# Reading a nanobody interface on a phosphoribosyltransferase

The starting design is a 125-residue nanobody that lays all three of its binding loops, the CDRs, across a largely helical face of a phosphoribosyltransferase from Nitrospinota. Every structure and every effect on binding described here is computed, not measured.

Target sequence: MFSRIMKKGNFVLSSGVKSSYTYEYGDLSDAMNEAYCEMLLKKLLVWQKQHGKFSVVVGCETEGIRIGHQLSKLMNLPFYIMPKKRLDYAQIAASPHSAETHWLIVDDIVTTGHSFIRAVDYLEVEEKPETITFACMIKRNPANLDYSAVQGDPEKEQLMVPDERMDFIDKRLVALYSEE

Starting nanobody: EVQLVESGGGVVQPGGSLRLSCAASGFTFRSYNMYWYRQAAGIERELIASIDFYGDTYYVDSVKGRFTISRDNSENTMYLQMNSLRAEDTGLYYCAKKGFKSDEPTFRLNWYDYWGQGTLVTVSS

Predicted starting complex, target first:
């Protein structure tokens, strides 16, 4: 699944972690995005039966916006954008629906977890929801990443998402496609 | 157990400077975001600055350009450099660590905060 948007090359991710390929979810047409969102929705409905209904959808900037907006329409839920930069937290804080307590946070690809961690960092200050669920189209397998430039460099290792925070995300993640 | 100890508060004239410290223990300091809050008499604590585990910073408008948050992960210490102090900066300054515990069967979150005792900053005219 998603082989048509895989790009081979030499990619440098956050903290210097490397990958020999990436996925360009933004290359998919709106029709394909809608089709994948319907597939992801089926998994999310199973999750809701087990753990409770969502009350709001949040799309991570940038590629999570199209996915999150489509899901919010399909689920008839409010939709908000989580900006990449910390300086833009005022956009989320200005949203009038902070009473919503069951958050679904969506991005296209989860690799090192940094976008989801930024969302949690905001929520621990202001919103403090009762539940958080994460969703993505593609979950990268960490075993397929190259850590050689990070391993043995204490400053770079400190920039990695801590294991306990990744475990928090992984336990609450609904992915359409997980790498092997 | 998590412990946060603020220091560096005192009495200073308007336009003066102070540097606050927050010594942290009982957790892996470098892995967590850290926060400075301020409480003036008769009002609720307000967030004034934060620094994430990457070192990226946030400031409320009232302190931007005057205050600088920093961290030294080797010393498990966070700092707040306060310049161009004003009378309205008077108050108790708290460092904070935020967290939650999860109820695994339901995935419900129990949010909690850890606070220091506070250090008093008085800007007298």
């Amino acid at each position: 699944m998603f082989s048509r948007i895989m790009k081979k090359g030499n990619f440098v991710l956050s903290s210097g972690v490397k990958s020999s390929y990436t996925y360009e979810y933004g290359d998919l047409s709106d029709a394909m995005n809608e089709a994948y969102c319907e597939m992801l929705l089926k998994k999310l409905l199973v999750w809701q039966k087990q753990h409770g209904k969502f009350s709001v959808v949040v799309g991570c900037e940038t590629e999570g916006i199209r996915i999150g907006h489509q899901l919010s329409k399909l689920m008839n839920l409010p939709f908000y954008i989580m900006p990449k930069k910390r300086l833009d937290y005022a956009q989320i804080a200005a949203s009038p629906h902070s009473a919503e307590t069951h958050w679904l946070i969506v991005d296209d690809i989860v690799t090192t977890g940094h976008s989801f961690i930024r969302a949690v960092d905001y929520l621990e200050v202001e919103e403090k929801p009762e539940t958080i669920t994460f969703a993505c189209m593609i979950k990268r397998n960490p075993a397929n990443l190259d850590y050689s430039a990070v391993q043995g460099d204490p400053e770079k290792e400190q920039l990695m998402v801590p294991d306990e925070r990744m475990d928090f995300i992984d336990k609450r993640l609904v992915a359409l496609y997980s790498e092997e | 157990e998590v412990q946060l100890v603020e220091s560096g508060g005192g009495v200073v004239q308007p336009g003066g400077s102070l540097r606050l410290s927050c010594a942290a223990s009982g957790f892996t300091f470098r892995s967590y975001n850290m926060y400075w809050y301020r409480q003036a008499a008769g009002i609720e604590r307000e967030l004034i600055a934060s620094i994430d585990f990457y070192g990226d910073t946030y400031y409320v408008d009232s302190v931007k350009g005057r205050f600088t948050i920093s961290r030294d992960n080797s010393e498990n210490t966070m700092y707040l450099q306060m310049n161009s102090l004003r009378a309205e900066d008077t108050g108790l300054y708290y460092c904070a660590k935020k967290g939650f515990k999860s109820d695994e069967p339901t995935f419900r979150l129990n949010w909690y905060d850890y606070w220091g005792q506070g250090t008093l900053v008085t800007v007298s005219s």

Residues are numbered sequentially along each chain, without an antibody numbering scheme. The nanobody's CDR1 hydrogen-bonds to the acidic target residues D121 and E124, while CDR2 rests aromatic rings on the target's H114, I117, L159 and V161. The long CDR3 follows the target from K128 to I132 and also reaches F168 and R172.

Each mutant is compared with the parent sequence, meaning the best design up to that point. Substitutions are always in the nanobody.

## CDR3 along the target's K128 to I132 stretch

K98→N/L109→N changes a lysine that lies against the target's E124 and V125, and a leucine that nestles among E130, T131, I132 and F168 while pairing its backbone with E130. The pair is predicted to be severely damaging. The nanobody can no longer be placed reliably on the target. A polar amide is probably a poor substitute for leucine beside I132 and F168, though either substitution could be responsible.

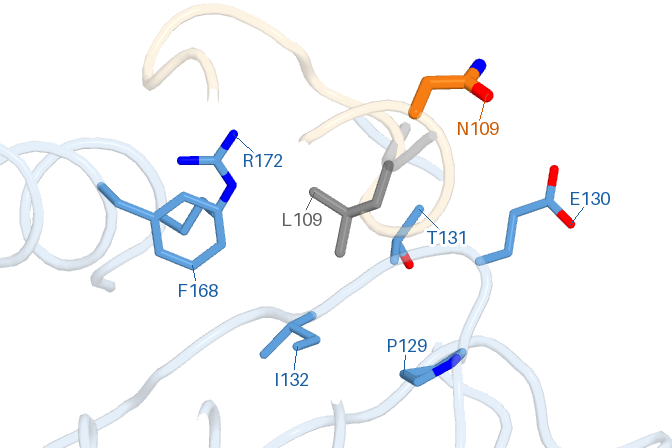
L109→N near target residues E130, T131, I132 and F168, with the old side chain in gray, the new one in orange and the target in blue. Dashes in these pictures mark polar contacts in a single prediction; the text goes by what most predictions agree on, which may be fewer bonds.

In Y32→A/W111→M, the original tyrosine hydrogen-bonds to the target's E164. The tryptophan touches L123, E124, K128, P129 and I132, and hydrogen-bonds to the backbone of K128 and P129. Heavy damage is predicted here too, and the binding geometry becomes uncertain. Methionine is hydrophobic but lacks tryptophan's broad ring and its hydrogen-bond donor, which may matter alongside the loss of the tyrosine.

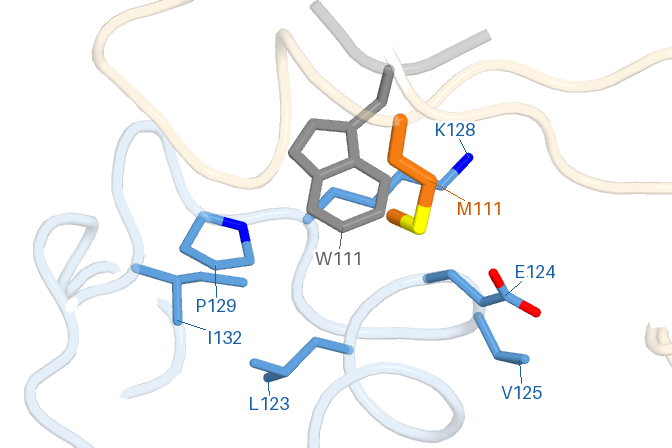
W111→M laid onto the earlier design's pose, among target residues L123, E124, K128, P129 and I132.

R108→G/W111→K replaces the same tryptophan together with an arginine that forms a salt bridge to the target's E130. The prediction is strongly damaging. G108 only grazes P129 and E130, K111 finds no stable partner, and nanobody residues as distant as R30 and F53 lose some packing. The disturbance seems to spread well beyond CDR3.

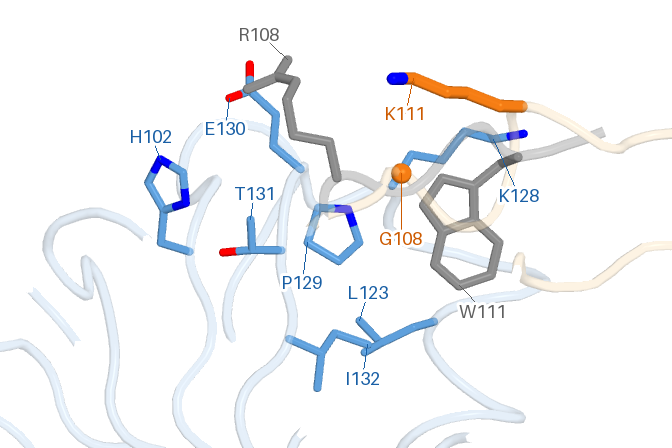
R108→G/W111→K beside target residues L123, K128, P129, E130 and I132.

W111→E changes only the tryptophan, with its mix of packing and backbone hydrogen bonds. This alone is predicted to be highly damaging, leaving no dependable model of the complex. Together with the methionine and lysine mutants, it suggests that this site needs a large, flat ring that a flexible side chain cannot imitate.

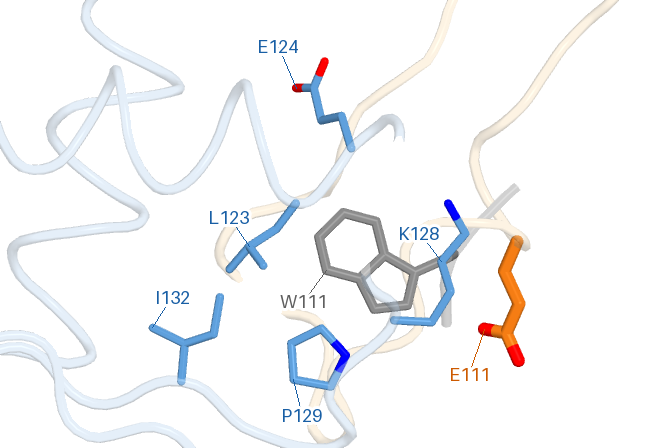
W111→E with target residues L123, E124, K128, P129 and I132.

## CDR2 and CDR1 around the H114 to E124 helix

Y54→L swaps a CDR2 tyrosine that leans on the target's H114 and L159 and hydrogen-bonds to H114. The substitution is predicted to be advantageous, and it enters the parent sequence. Leucine touches both residues without making the hydrogen bond. The contacts show no obvious gain, but a compact hydrophobic group may simply fit this spot more comfortably.

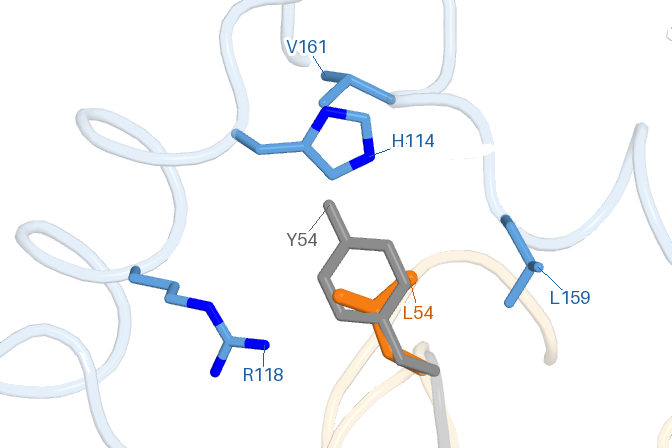
Y54→L next to target residues H114, R118, L159 and V161.

D52→W/D113→E alters two aspartates that form salt bridges, the first with the target's R86 and the second with K128. The combination is predicted to be tolerated, with no clear benefit, so it is not kept. W52 lies against I117, R118 and D121 and hydrogen-bonds to D121, while E113 preserves the bridge to K128. New packing may roughly repay the lost charge pair.

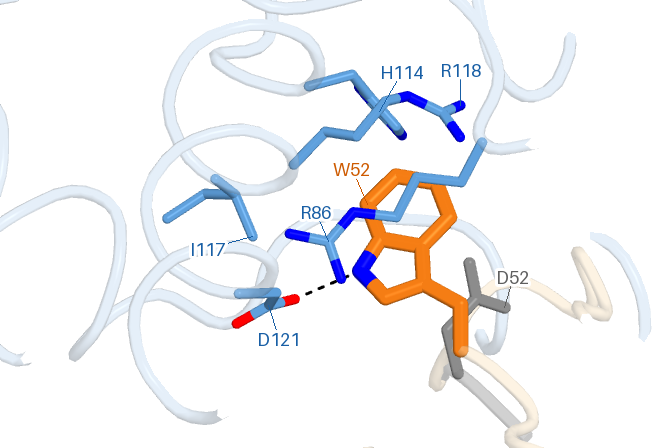
D52→W among target residues R86, I117, R118 and D121.

Over in CDR1, N33→S shortens an asparagine that presses on the target's D121 and hydrogen-bonds to both D121 and E124. The predicted effect is advantageous, and S33 joins L54 in the parent sequence. Serine retains just the bond to D121. It may make that bond with less crowding, a reminder that more contacts need not mean a better fit.

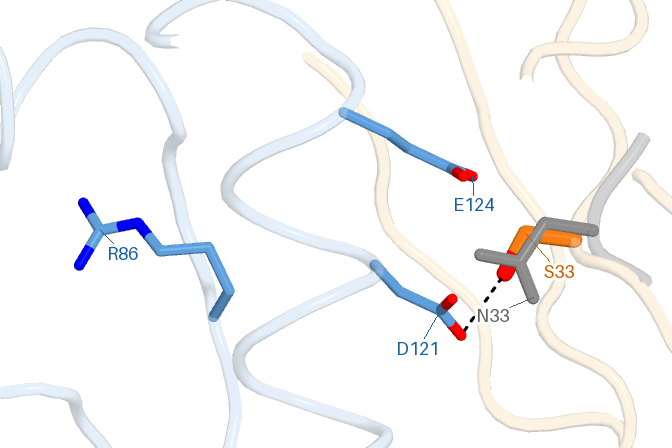
N33→S facing target residues R86, D121 and E124.

R30→S/S33→N puts asparagine back in place of the serine bonded to D121, and trims an arginine that rests on the target's Q158 and bonds to its backbone. This mutant is predicted to be damaging. N33 recovers its earlier contacts, while S30 hardly reaches Q158. The result agrees with a preference for serine at position 33, although the shorter residue at 30 may add to the cost.

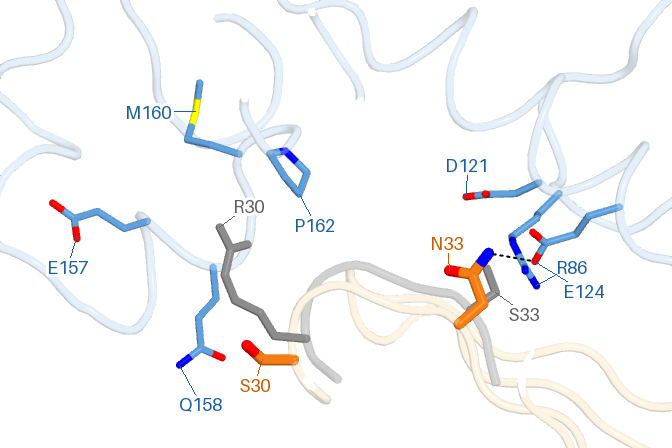
R30→S/S33→N with target residues D121, E124, Q158 and P162.

## The CDR3 tip beside F168 and R172

S102→Y/F107→G adds a ring at one position and removes one at another. In the parent sequence, the serine hydrogen-bonds to the target's R172, and the phenylalanine touches W47, H51 and R172. The exchange is predicted to be advantageous, and both substitutions are carried forward. Y102 now lies against F168 and R172, and the backbone of G107 hydrogen-bonds to T131. Tyrosine plausibly supplies useful packing while glycine lets the loop settle against the target's strand, but their contributions cannot be separated.

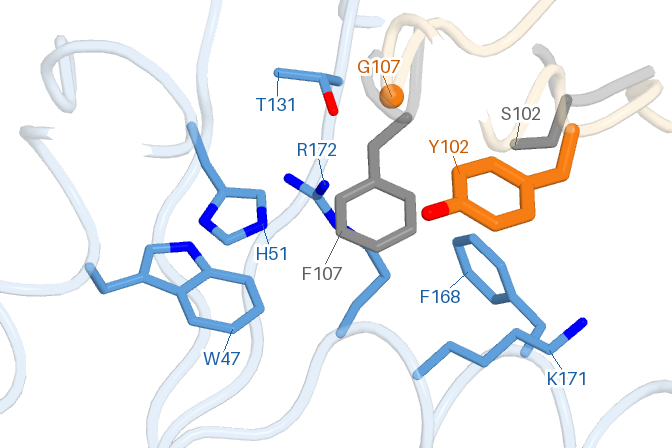
S102→Y/F107→G near target residues W47, H51, T131, F168 and R172.

## CDR1 and CDR2, from the central helix to the rim

Y35→K/Y58→W replaces two tyrosines. Y35 sits on the target's E124 and V125, hydrogen-bonding to E124 and the backbone of D121, while Y58 covers R86, L87 and Y89. The prediction for the pair is damaging. K35 forms a salt bridge with E124 and still touches V125, W58 meets R86, D88 and Y89, and the nanobody's K98 loses touch with V125. The new charge pair may not make up for Y35's hydrogen bonds, or the larger ring at 58 may fit less well.

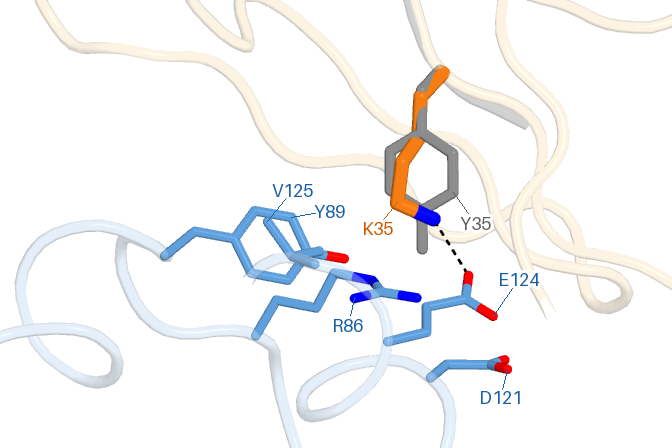
Y35→K beside target residues D121, E124 and V125.

S33→Y puts a ring where serine, in the current parent sequence, hydrogen-bonds to the target's R86 and D121. It is predicted to be damaging. Tyrosine touches D121 but makes neither bond. Elsewhere, the nanobody's Y32 and F100 gain contacts while S31, L54 and N73 lose some, as though the extra bulk shifts its seating. Limited room would explain why serine outranks both asparagine and tyrosine.

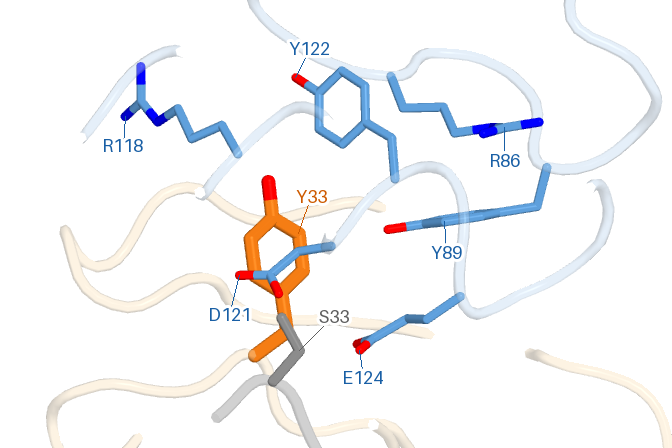
S33→Y among target residues R86, R118, D121 and E124.

R30→F exchanges the arginine that lies along the target's Q158 and bonds to its backbone. The predicted effect is neutral, and the parent sequence keeps arginine. Phenylalanine still rests on Q158 without the hydrogen bond, suggesting that covering this residue is enough.

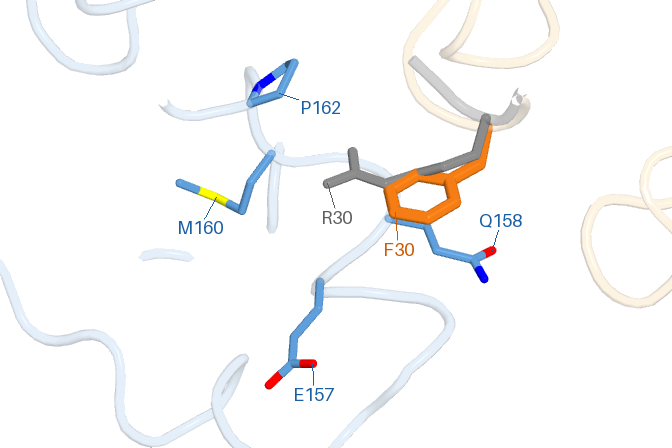
R30→F near target residues E157, Q158, M160 and P162.

D56→E lengthens an acid that pairs with the target's R118. Glutamate is predicted to be tolerated but is not adopted. The salt bridge survives, and the nanobody's S50 picks up a hydrogen bond to R86. Both acids presumably work because the flexible arginine can accommodate either reach.

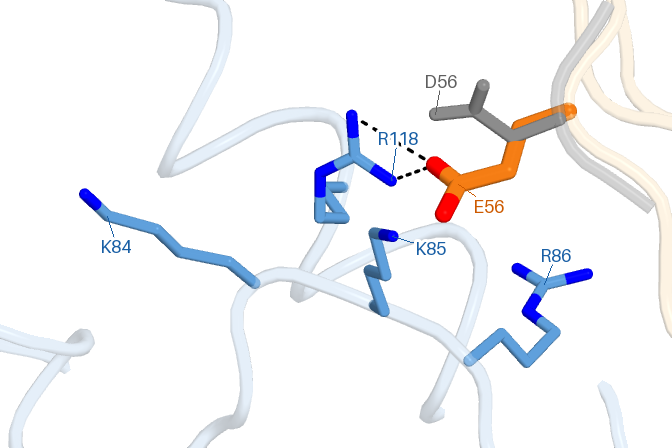
D56→E with target residues K84, K85, R86 and R118.

## Around E124, K128 and the R86 loop

Y35→G/G99→R removes the tyrosine that engages the target's D121, E124 and V125, and adds a long side chain where glycine only brushes E124. Together they are predicted to be very damaging. G35 makes no lasting contact, while R99 forms a salt bridge with E164. Some other contacts appear, but the nanobody's L54 leaves H114 and L159, and S31 leaves P162. A gap at 35, new bulk at 99, or both may displace the nanobody.

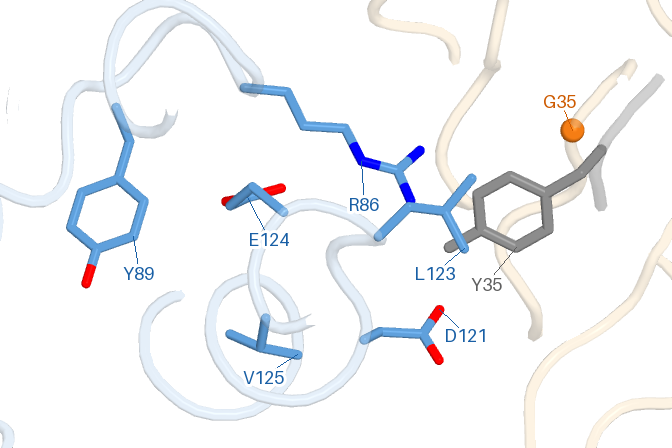
Y35→G opposite target residues D121, L123, E124 and V125.

D113→R reverses the charge of the aspartate that bridges to the target's K128. The predicted damage is large. Arginine merely skims V125, the bridge is gone, and the nanobody's Y35 loses its hold on E124, despite new contacts for R30 elsewhere. With the nanobody's K98 already near K128, another positive charge is probably unwelcome.

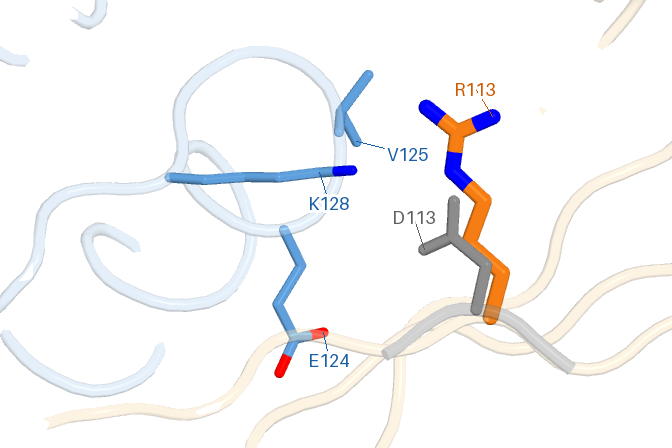
D113→R near target residues E124, V125 and K128.

Y35→W/L109→Y enlarges both the tyrosine on the target's E124 and V125 and the leucine tucked against I132 and F168. This is predicted to be severely damaging, and no trustworthy bound arrangement emerges. Either site may be too tight for a bigger residue, but there are no reliable contacts to show which.

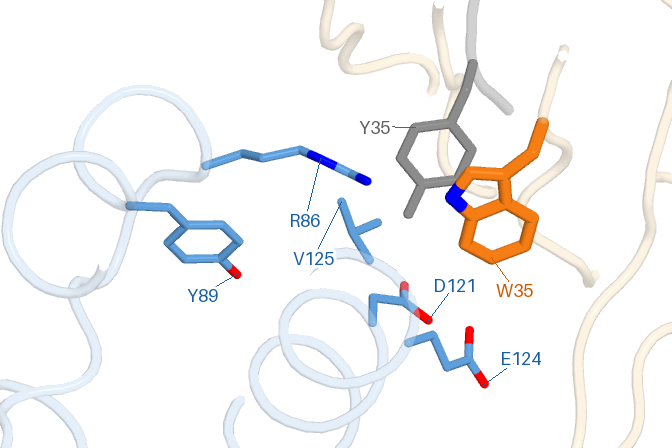
Y35→W with target residues R86, Y89, D121, E124 and V125.

Y58→F takes the hydroxyl off the ring that covers the target's R86, L87 and Y89. The change is predicted to be tolerated, and tyrosine stays in the parent sequence. Phenylalanine holds on to R86 and Y89, though not L87, so the ring appears to do most of the work.

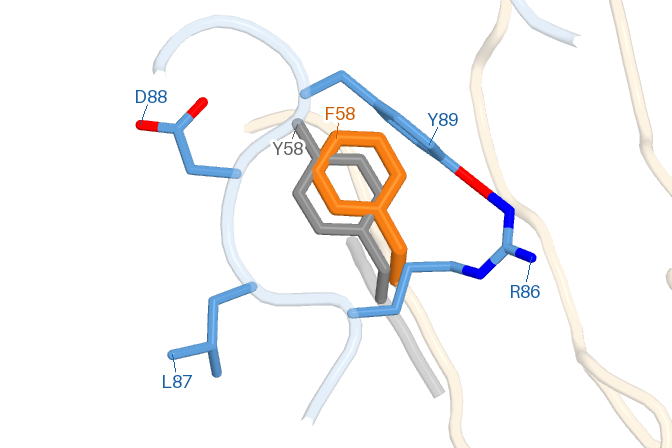
Y58→F against target residues R86, L87, D88 and Y89.

D113→Y places an uncharged aromatic residue where aspartate pairs with the target's K128. A strongly damaging effect is predicted. Tyrosine makes only glancing contact with E124, and the nanobody's Y35 loses its hydrogen bonds to D121 and E124. Since arginine and tyrosine both fare badly while the mutant carrying glutamate holds level, negative charge is the likely requirement here.

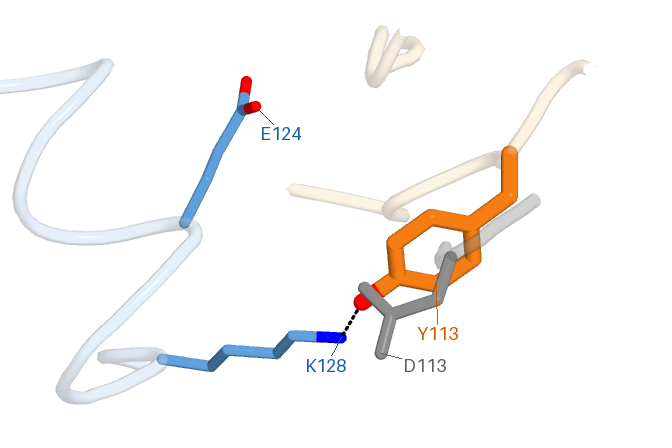
D113→Y beside target residues E124 and K128.

## The whole interface

The best design of the series carries N33→S/Y54→L/S102→Y/F107→G. Its modelled interface is confident, and it is predicted to bind far better than the starting design.

Its sequence is: EVQLVESGGGVVQPGGSLRLSCAASGFTFRSYSMYWYRQAAGIERELIASIDFLGDTYYVDSVKGRFTISRDNSENTMYLQMNSLRAEDTGLYYCAKKGFKYDEPTGRLNWYDYWGQGTLVTVSS

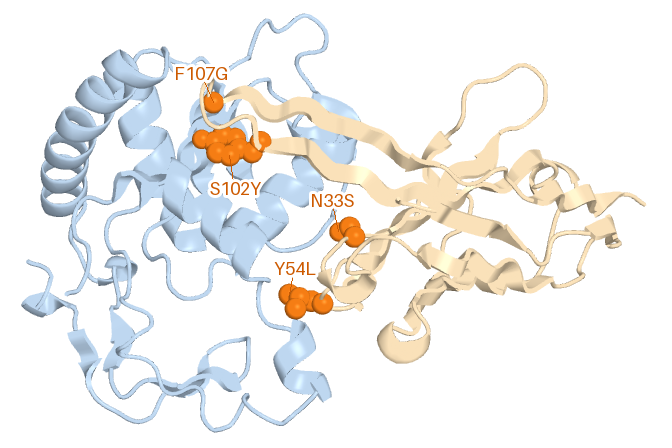
The final complex, with the target in pale blue, the nanobody in pale orange and the side chains that differ from the start as orange spheres.

For this target, the predictions favor a CDR3 anchored by tryptophan at 111, against the target's K128 and P129, and by an acid at 113 that pairs with K128. Single substitutions support both. Tyrosine at 35, over the target's E124 and V125, and leucine at 109, against I132 and F168, also look worth preserving, though that evidence comes only from double mutants.

Around those anchors, the favored nanobody has a small hydrogen-bonding residue at 33, a compact hydrophobic one at 54, and tyrosine at 102 combined with glycine at 107. The rim appears more forgiving: arginine or phenylalanine serves at 30, either acid at 56, and tyrosine or phenylalanine at 58.

The predictions argue against adding bulk at 33, trading the ring at 111 for a flexible chain, or giving up the negative charge at 113. They also caution against judging a substitution by one new salt bridge, which can come with lost contacts across the rest of the interface.